# Designing a minibinder against Ribonuclease VapC

A proline set in a helix is the most distinctive residue of this site on Ribonuclease VapC from Neisseriaceae. Its ring offers a small, rigid, nonpolar surface, in a mostly helical region that mixes hydrophobic, polar and positively charged side chains.

Target sequence: MKYLLDTNTISHIFKKNPIATAHLVNQPREHIAVSSVAFAEICYGLAKKPEATTLQRTAQLFFQQVQILPFNQDIAQSYGTFRAHLEKTGKNLSPLDMMIAAHADSLGLILVSNDQAFHQIDGLQVVDWTIAV

Starting binder, 67 residues: SNNLTIAELERKMDVLADQQHAYFPLMMEYSLAGDFARSQRSKNRALEKHRQFMRALRQKEAKEAAQ

A model of the two together, with the target as the first chain:
């Protein structure tokens, strides 16, 4: 595994962003991971739109191709340390964004996001799949 | 061609993006069915449309920079 996708990147892929989709299709599927936290947010968005049958099918196909990584006990402990450190330095991220960032950092994965807020985090590798290569 | 207006390039980009997106579910469906040859062809067709999209985008950016 190499990349952990955030919720917004997955949304761009589902919404036909041609640059994000090209980045995805250029990767072996075994390189692509999604945090169970981001998966939960996508599941919430799908539950709000039960009649969006094309979106539902696209999401079904996508999540059968990629690794959904559990936010397990070890990741949760790392998140606690990670968040406490960020708050001491005055960094402003939502708790869900901190969970996804901690998940990527704990596993040594590259976070895929177009949210510039993640660049506040020293040592976290972040790439933006909405920007062409 | 090189003489398209910004508006014409934007329309071309929209069409190419739609064409690229049409191959994405096919690529995934063929892969899940074990038809890796058709999955690879769908992937290659998506990437061909993406290259055309990127050429149109670069042409649009060059015209915008010249204004």
């Amino acid at each position: 595994m190499k990349y952990l996708l955030d919720t917004n990147t997955i949304s761009h892929i589902f919404k036909k962003n041609p640059i994000a989709t090209a980045h995805l299709v250029n990767q072996p599927r075994e390189h692509i991971a999604v945090s169970s936290v981001a998966f939960a947010e996508i599941c919430y968005g799908l539950a709000k739109k039960p009649e969006a049958t094309t979106l539902q099918r696209t999401a079904q196909l996508f999540f059968q191709q990629v690794q959904i990584l559990p936010f397990n006990q070890d990741i949760a402990q790392s998140y606690g340390t990670f968040r406490a450190h960020l708050e001491k330095t005055g960094k402003n991220l939502s708790p869900l964004d901190m969970m996804i960032a901690a998940h990527a950092d704990s596993l040594g994965l590259i976070l895929v996001s177009n949210d510039q807020a993640f660049h506040q985090i020293d040592g976290l590798q972040v790439v933006d799949w909405t920007i062409a290569v | 061609s090189n003489n398209l207006t910004i508006a014409e390039l934007e329309r071309k980009m929209d069409v190419l993006a739609d064409q690229q997106h049409a191959y994405f579910p096919l690529m995934m469906e063929y892969s899940l069915a074990g038809d890796f040859a058709r999955s690879q062809r769908s992937k290659n067709r998506a990437l061909e449309k993406h290259r055309q999209f990127m050429r149109a985008l670069r042409q649009k950016e060059a015209k915008e920079a010249a204004q």

All structures and outcomes here are computed, and none is measured. Each trial makes one replacement in the current lead, the best design so far, and is compared with it. At the outset that is the starting binder, which the prediction cannot place reliably on the target.

## Trial 1: His21→Arg

Per the run, His21→Arg appears to compromise predicted binding. It puts a long, positively charged side chain on the binder's first helix. Neither version docks convincingly, so there are no trustworthy contacts to explain the drop, and His21 stays.

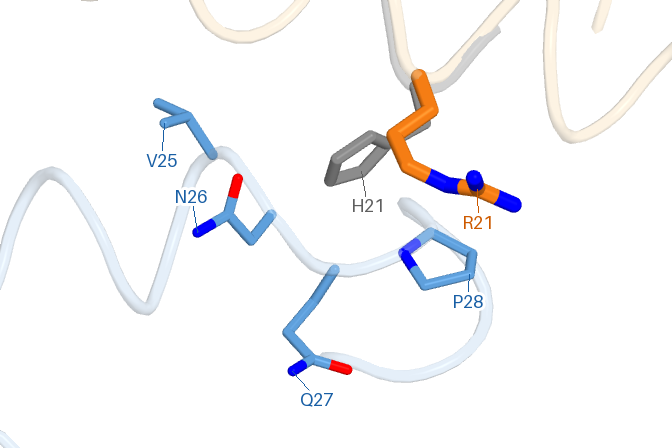
His21→Arg with the old binder laid onto the new pose, showing the old side chain in gray, the new one in orange and target Val25, Asn26, Gln27 and Pro28 in blue. Here and below, any dashes link polar atoms that lie close in one sampled model; the description keeps to bonds found in a majority of the models.

## Trial 2: Gln20→Ser

Here Gln20→Ser is examined, and modelled binding is diminished by it. Serine keeps this first-helix position polar but shortens its reach. The binder's placement is uncertain both before and after, so the cause remains open. The starting design is still the current lead.

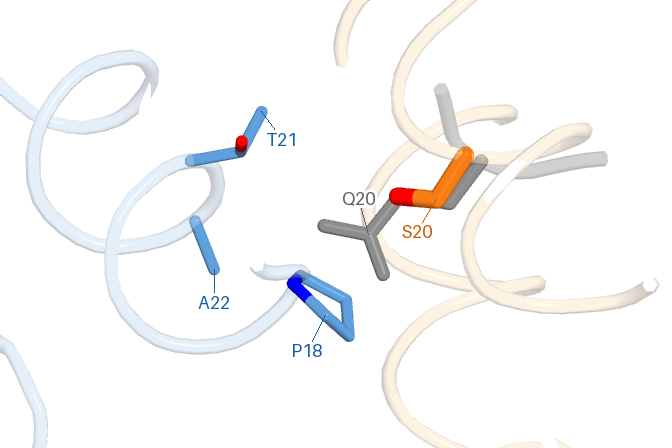
Gln20→Ser near target Pro18, Thr21 and Ala22.

## Trial 3: His50→Phe

What His50→Phe does, basically, is boost predicted binding by a large margin. The binder now takes up a well-defined pose, with Phe50 on its second helix resting against target Pro18, Ile19 and Ala22. Those residues form a nonpolar patch, which plausibly suits a phenyl ring better than histidine's polar one. This design becomes the current lead.

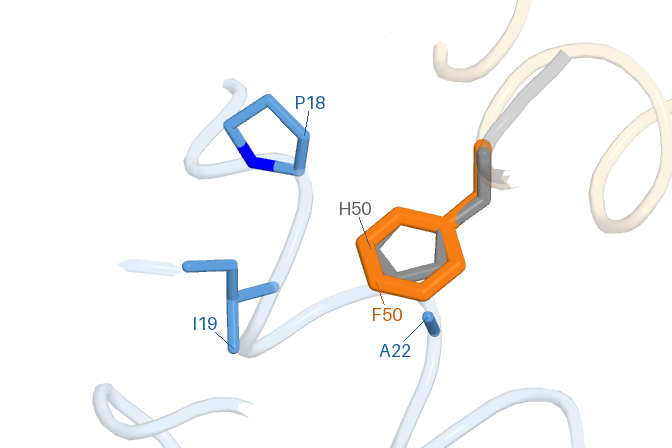
His50→Phe with target Pro18, Ile19 and Ala22.

## Trial 4: Lys43→Leu

As a result of Lys43→Leu, computed affinity decreases sharply. Lys43, on the binder's second helix, lies against target Val25, and with leucine the complex loses its reliable pose. Leucine looks like a natural partner for valine, so that contact alone doesn't explain the result. Lysine's reach or polar tip may matter, and it stays.

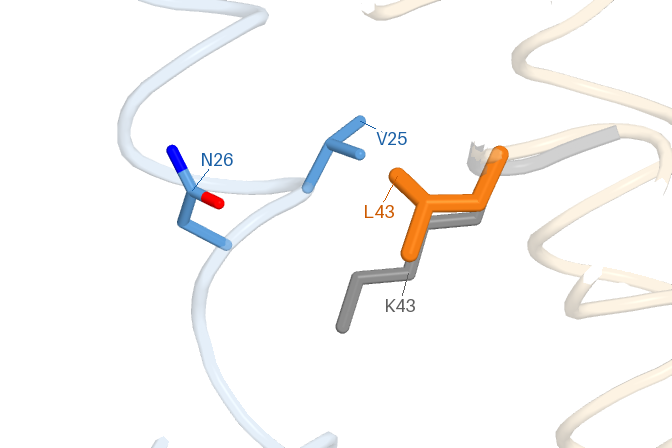
Lys43→Leu near target Val25 and Asn26, with the variant laid onto the earlier design's pose.

## Trial 5: Met28→Asn

Consider Met28→Asn, which is predicted to worsen binding greatly. Met28 extends from the binder's first helix to target Leu61, Phe62 and Gln65, and the asparagine variant has no dependable placement. A short, polar amide is probably a poor cover for leucine and phenylalanine, so Met28 is retained.

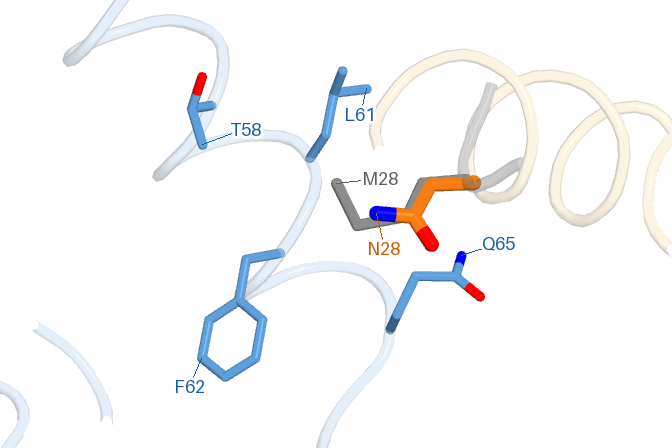
Met28→Asn near target Thr58, Leu61, Phe62 and Gln65.

## Trial 6: Gln20→Asn

The way I see it, Gln20→Asn is a large loss for predicted binding. In the current lead, binder Gln20 hydrogen-bonds to the backbone of target Pro18 and leans on Pro18 and Thr21. Asparagine has the same amide on a chain one carbon shorter, yet the pose becomes uncertain. That suggests reach matters here, and the replacement is dropped.

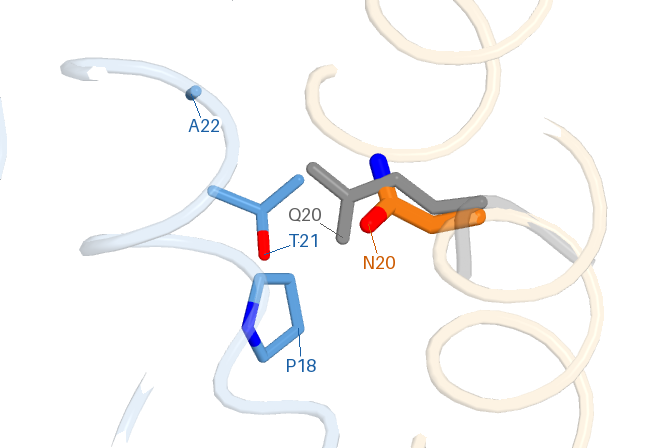
Gln20→Asn beside target Pro18, Thr21 and Ala22.

## Trial 7: Met28→Ile

Per the run, Met28→Ile appears to weaken modelled binding. Isoleucine still meets target Leu61 and Gln65 but misses Phe62. Elsewhere, binder Phe24 loses touch with target Ile13 and Thr58, and binder Leu32 with Gln64, although binder Ser31 gains a hydrogen bond to target Arg29.

Taken with the asparagine result, this suggests the position needs length as well as hydrophobicity. Methionine has both and stays.

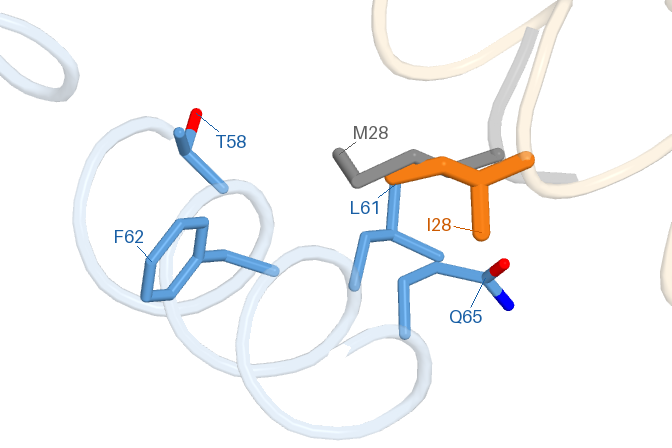
Met28→Ile with target Thr58, Leu61, Phe62 and Gln65.

## Trial 8: Met54→Trp

Next comes Met54→Trp, and predicted binding is reduced by it. Both side chains reach from the binder's second helix to Ala132, in a loop near the target's C-terminus, so the contacts don't account for the difference. The rigid indole may simply be too bulky. The current lead keeps Met54.

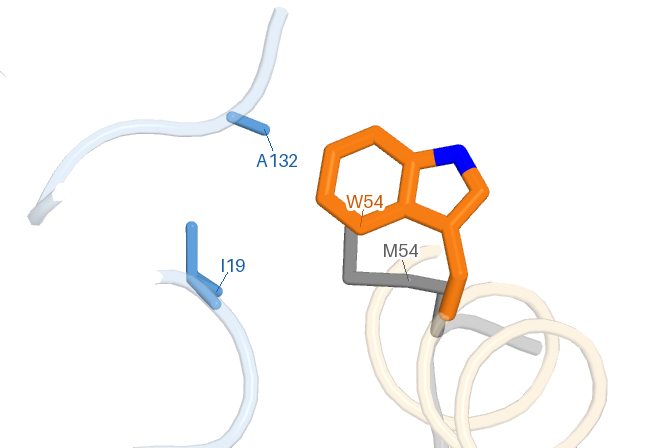
Met54→Trp near target Ile19 and Ala132.

## Trial 9: Phe50→Leu

What Phe50→Leu does is cut predicted binding drastically. Phenylalanine spans target Pro18, Ile19 and Ala22, whereas leucine leaves the binder without a convincing pose. Histidine is aromatic and leucine is nonpolar, but only phenylalanine combines the two. I infer that this patch favors a broad, flat, hydrophobic face, and Phe50 remains.

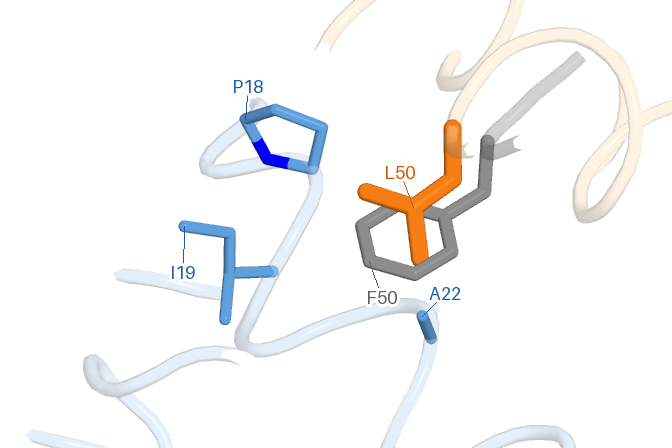
Phe50→Leu against target Pro18, Ile19 and Ala22.

## Trial 10: Glu29→Asp

With Glu29→Asp, computed affinity falls steeply. Glu29, on the binder's first helix, forms a salt bridge with target Arg57 and also lies along Leu61. Aspartate keeps the salt bridge but loses the leucine contact. New hydrogen bonds, from binder Ser31 to target Arg29 and from binder Lys43 to the target Val25 backbone, don't compensate.

Glutamate's extra methylene probably supplies useful packing, and glutamate generally favors helices more than aspartate does. Glu29 stays.

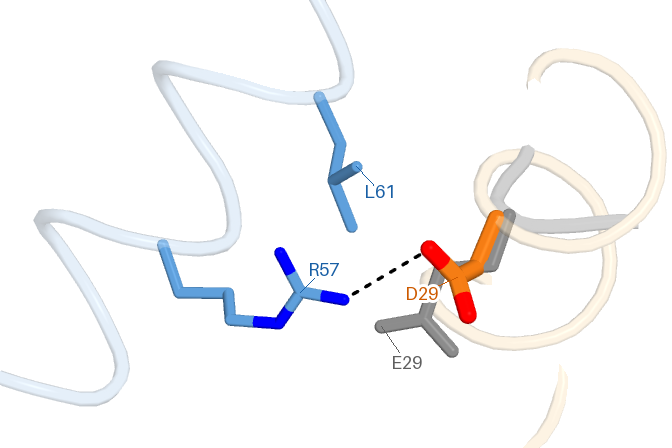
Glu29→Asp with target Arg57 and Leu61.

## Trial 11: Met54→Leu

Consider Met54→Leu, which tends to leave predicted binding alone. Leucine only grazes target Ala132, where methionine makes fuller contact, so that contact seems to count for little. The position apparently accepts a medium-sized nonpolar side chain more readily than tryptophan. With nothing gained, the current lead is unchanged.

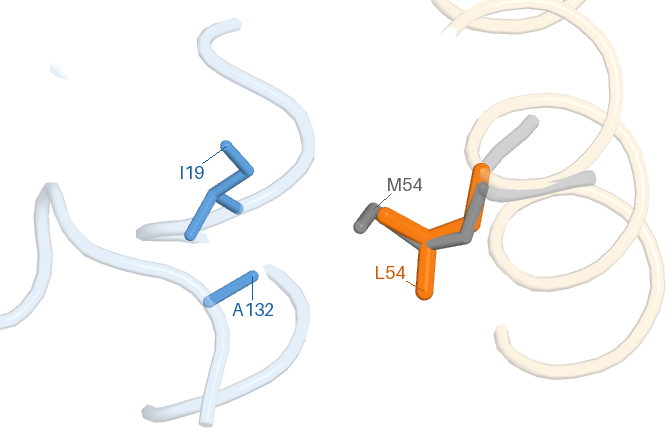
Met54→Leu near target Ile19 and Ala132.

## Trial 12: Gln20→Met

As I read it, Gln20→Met is a large gain for modelled binding. Methionine gives up the hydrogen bond to the target Pro18 backbone, keeps the contacts with Pro18 and Thr21, and adds Ala22. Binder His21 now touches target Thr21 and hydrogen-bonds to the Ile13 backbone. Binder Lys43 trades its packing against target Val25 for a hydrogen bond to that residue's backbone.

A long, nonpolar chain likely suits this surface better than an amide, though the neighboring shifts may contribute. Met20 joins Phe50 in the current lead.

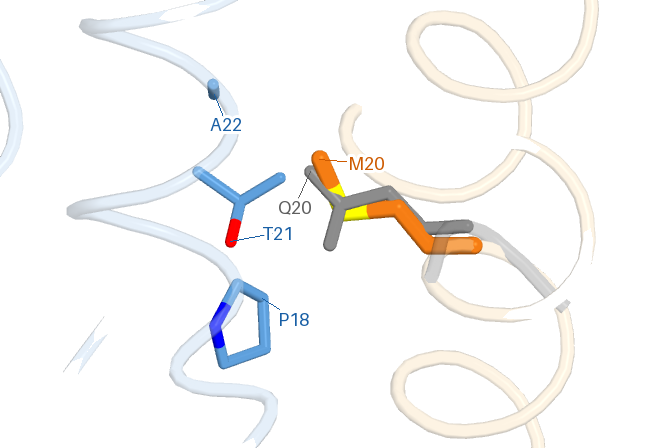
Gln20→Met with target Pro18, Thr21 and Ala22.

## Trial 13: Ala17→Tyr

Per the run, Ala17→Tyr appears to damage predicted binding badly. Ala17, on the binder's first helix, sits against target Pro18, and with tyrosine no reliable pose emerges. A large, rigid ring may not fit where the two proteins approach so closely. Alanine is kept.

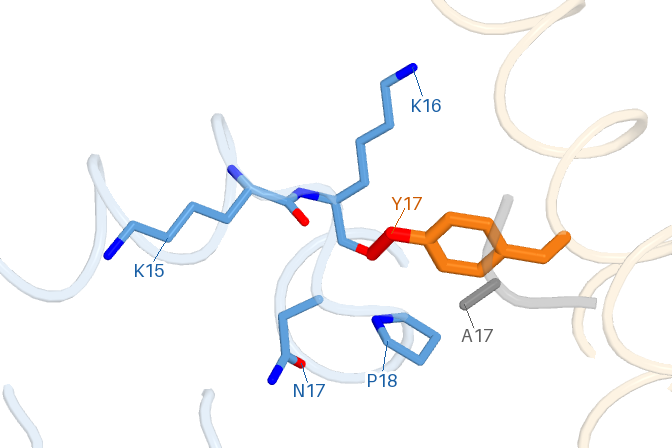
Ala17→Tyr near target Lys15, Lys16, Asn17 and Pro18.

## Trial 14: Met20→Ser

Here Met20→Ser is tested, and computed binding is greatly diminished by it. Methionine covers target Pro18, Thr21 and Ala22, while the serine variant cannot be placed with confidence. The results at this position fit one reading: serine and asparagine are too short, glutamine reaches, and methionine reaches with better-matched chemistry. Met20 stays.

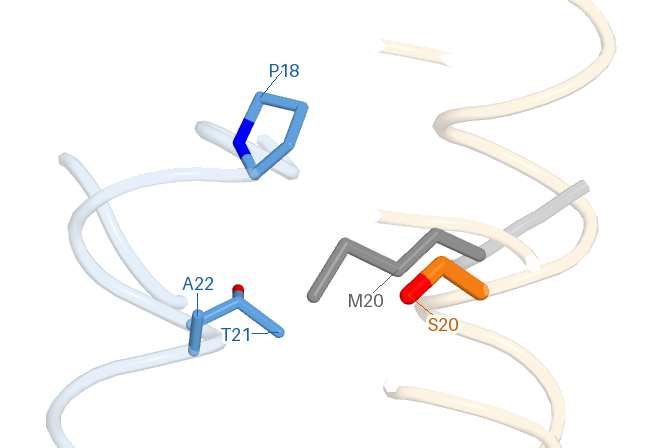
Met20→Ser beside target Pro18, Thr21 and Ala22.

## Trial 15: His21→Trp

What His21→Trp does, basically, is leave predicted binding as it was. Histidine hydrogen-bonds to the target Ile13 backbone and touches Lys16 and Thr21. Tryptophan loses the bond and the Thr21 contact, keeps Lys16, and spreads over Ile13, Phe14 and Thr58. The added nonpolar contact may just offset what is lost, so a wider footprint need not mean a better design. His21 is retained.

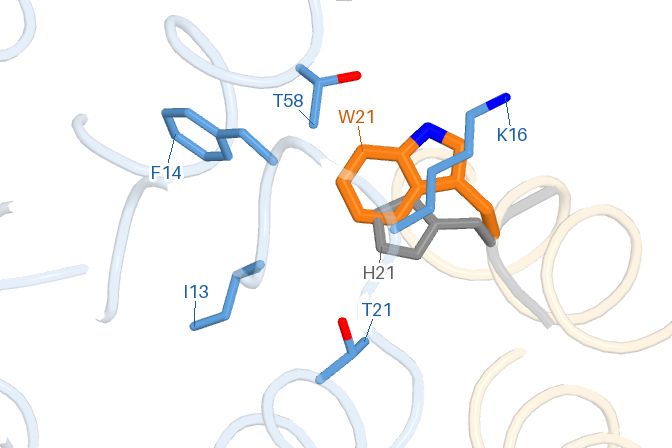
His21→Trp with target Ile13, Phe14, Lys16, Thr21 and Thr58.

## Trial 16: Pro25→Val

As a result of Pro25→Val, predicted affinity increases greatly. Binder Pro25 only brushes target Leu61, and valine makes similarly faint contact with Thr58 and Leu61. Binder His21 even loses its bond to the target Ile13 backbone and its contact with Thr21, while binder Phe24 parts from target Thr58.

These contacts don't explain the gain. Position 25 lies within the binder's first helix, where proline cannot donate a backbone hydrogen bond and often causes a kink. Valine may therefore steady a helix that carries much of the interface. It is carried into the current lead.

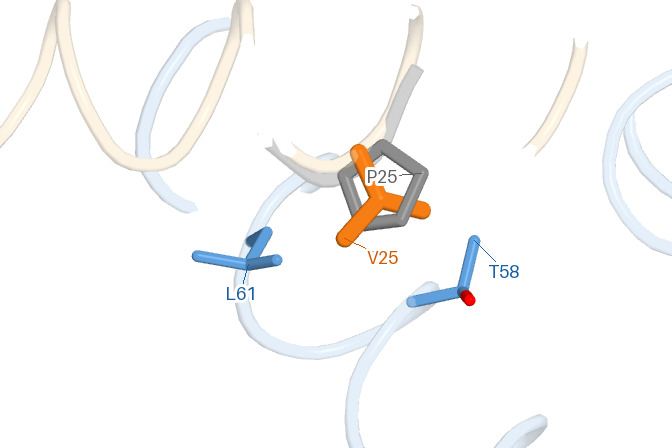
Pro25→Val near target Thr58 and Leu61.

## Trial 17: Ser31→Gln

Take Ser31→Gln, which leaves modelled binding about the same. Serine, on the binder's first helix, is only just within reach of target Arg29 and Gln65. Glutamine lies against Arg29 and hydrogen-bonds to it. Such a bond may earn little if water can already satisfy both partners. The current lead keeps Ser31.

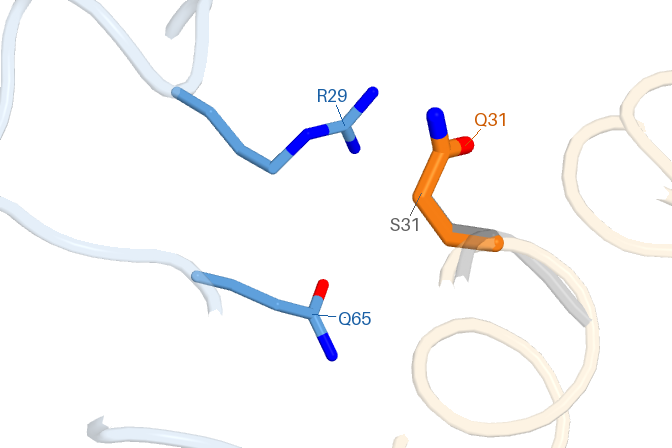
Ser31→Gln with target Arg29 and Gln65.

## Trial 18: Lys43→Asn

To my eye, Lys43→Asn is a loss for predicted binding. Both side chains hydrogen-bond to the backbone of target Val25, so the contacts leave the decline unexplained. Since leucine also fared worse than lysine, length or positive charge may be what counts, though these variants can't separate the two. Lys43 stays.

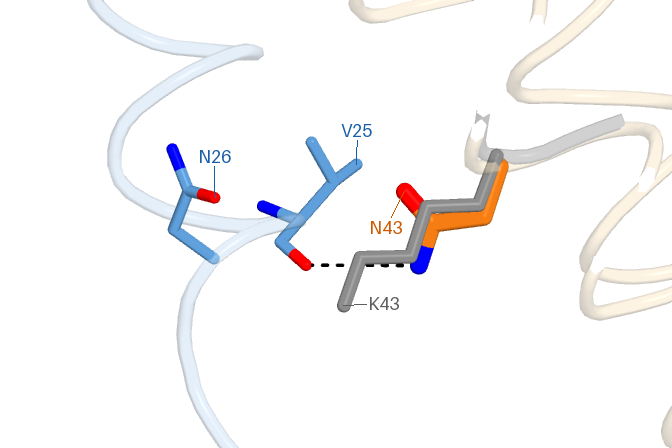
Lys43→Asn near target Val25 and Asn26.

## Trial 19: Ala17→Met

Per the run, Ala17→Met appears to be neutral for predicted binding. Methionine keeps the contact with target Pro18 and adds Lys16, while binder His21 gains a hydrogen bond to target Thr58. A flexible chain can presumably bend into space that tyrosine's ring cannot use, but it brings no clear benefit. Ala17 remains.

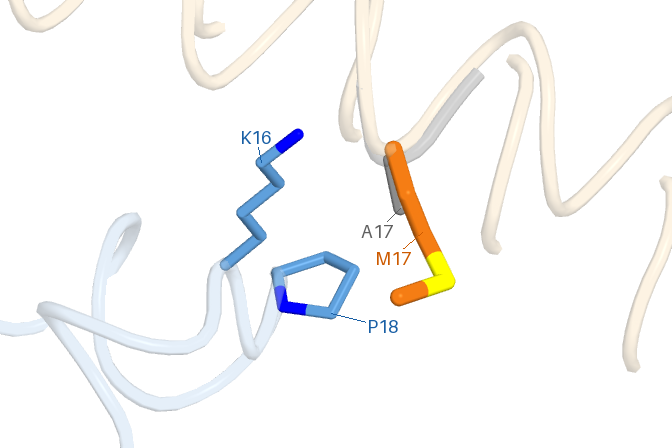
Ala17→Met with target Lys16 and Pro18.

## The final design

The best design overall carries Gln20→Met/Pro25→Val/His50→Phe. It is predicted to bind far better than the starting binder, and its modelled interface is confidently defined.

Final sequence: SNNLTIAELERKMDVLADQMHAYFVLMMEYSLAGDFARSQRSKNRALEKFRQFMRALRQKEAKEAAQ

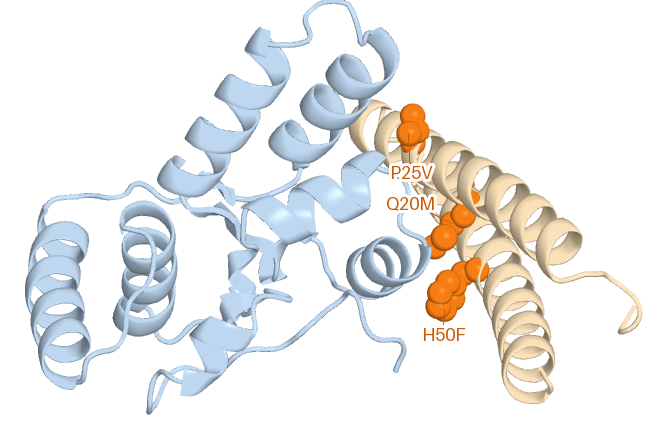
The whole final complex, with the target in pale blue, the binder in pale orange and the side chains that differ from the start as orange spheres.

## What this target wants from a binder

The predictions favor nonpolar cover, from both binder helices, for the target's Pro18, Ile19, Thr21 and Ala22. That means a hydrophobic aromatic ring at binder position 50 and a long, nonpolar chain at 20, supplied here by phenylalanine and methionine.

Around target Leu61, they favor binder Met28, which reaches Phe62, and binder Glu29, which pairs with Arg57 while touching Leu61. Lysine is preferred at binder position 43, by the target Val25 backbone. Valine does far better than proline at binder position 25, probably for the sake of the helix.

Other binder residues complete the modelled interface but were never varied. Phe24, Met27 and Leu47 gather around target Val25, Leu32 meets Leu61, Phe53 meets Pro18, and Asp18 forms a salt bridge with Lys16.

In the binder, the predictions argue against shorter side chains at 20, 28, 29 and 43, histidine or leucine at 50, bulky rings at 17 and 54, and, with less structural support, arginine at 21. Extra contacts from 17, 21 or 31 bring no clear predicted gain, so the better bet is to fit the target's nonpolar patches closely from well-formed helices.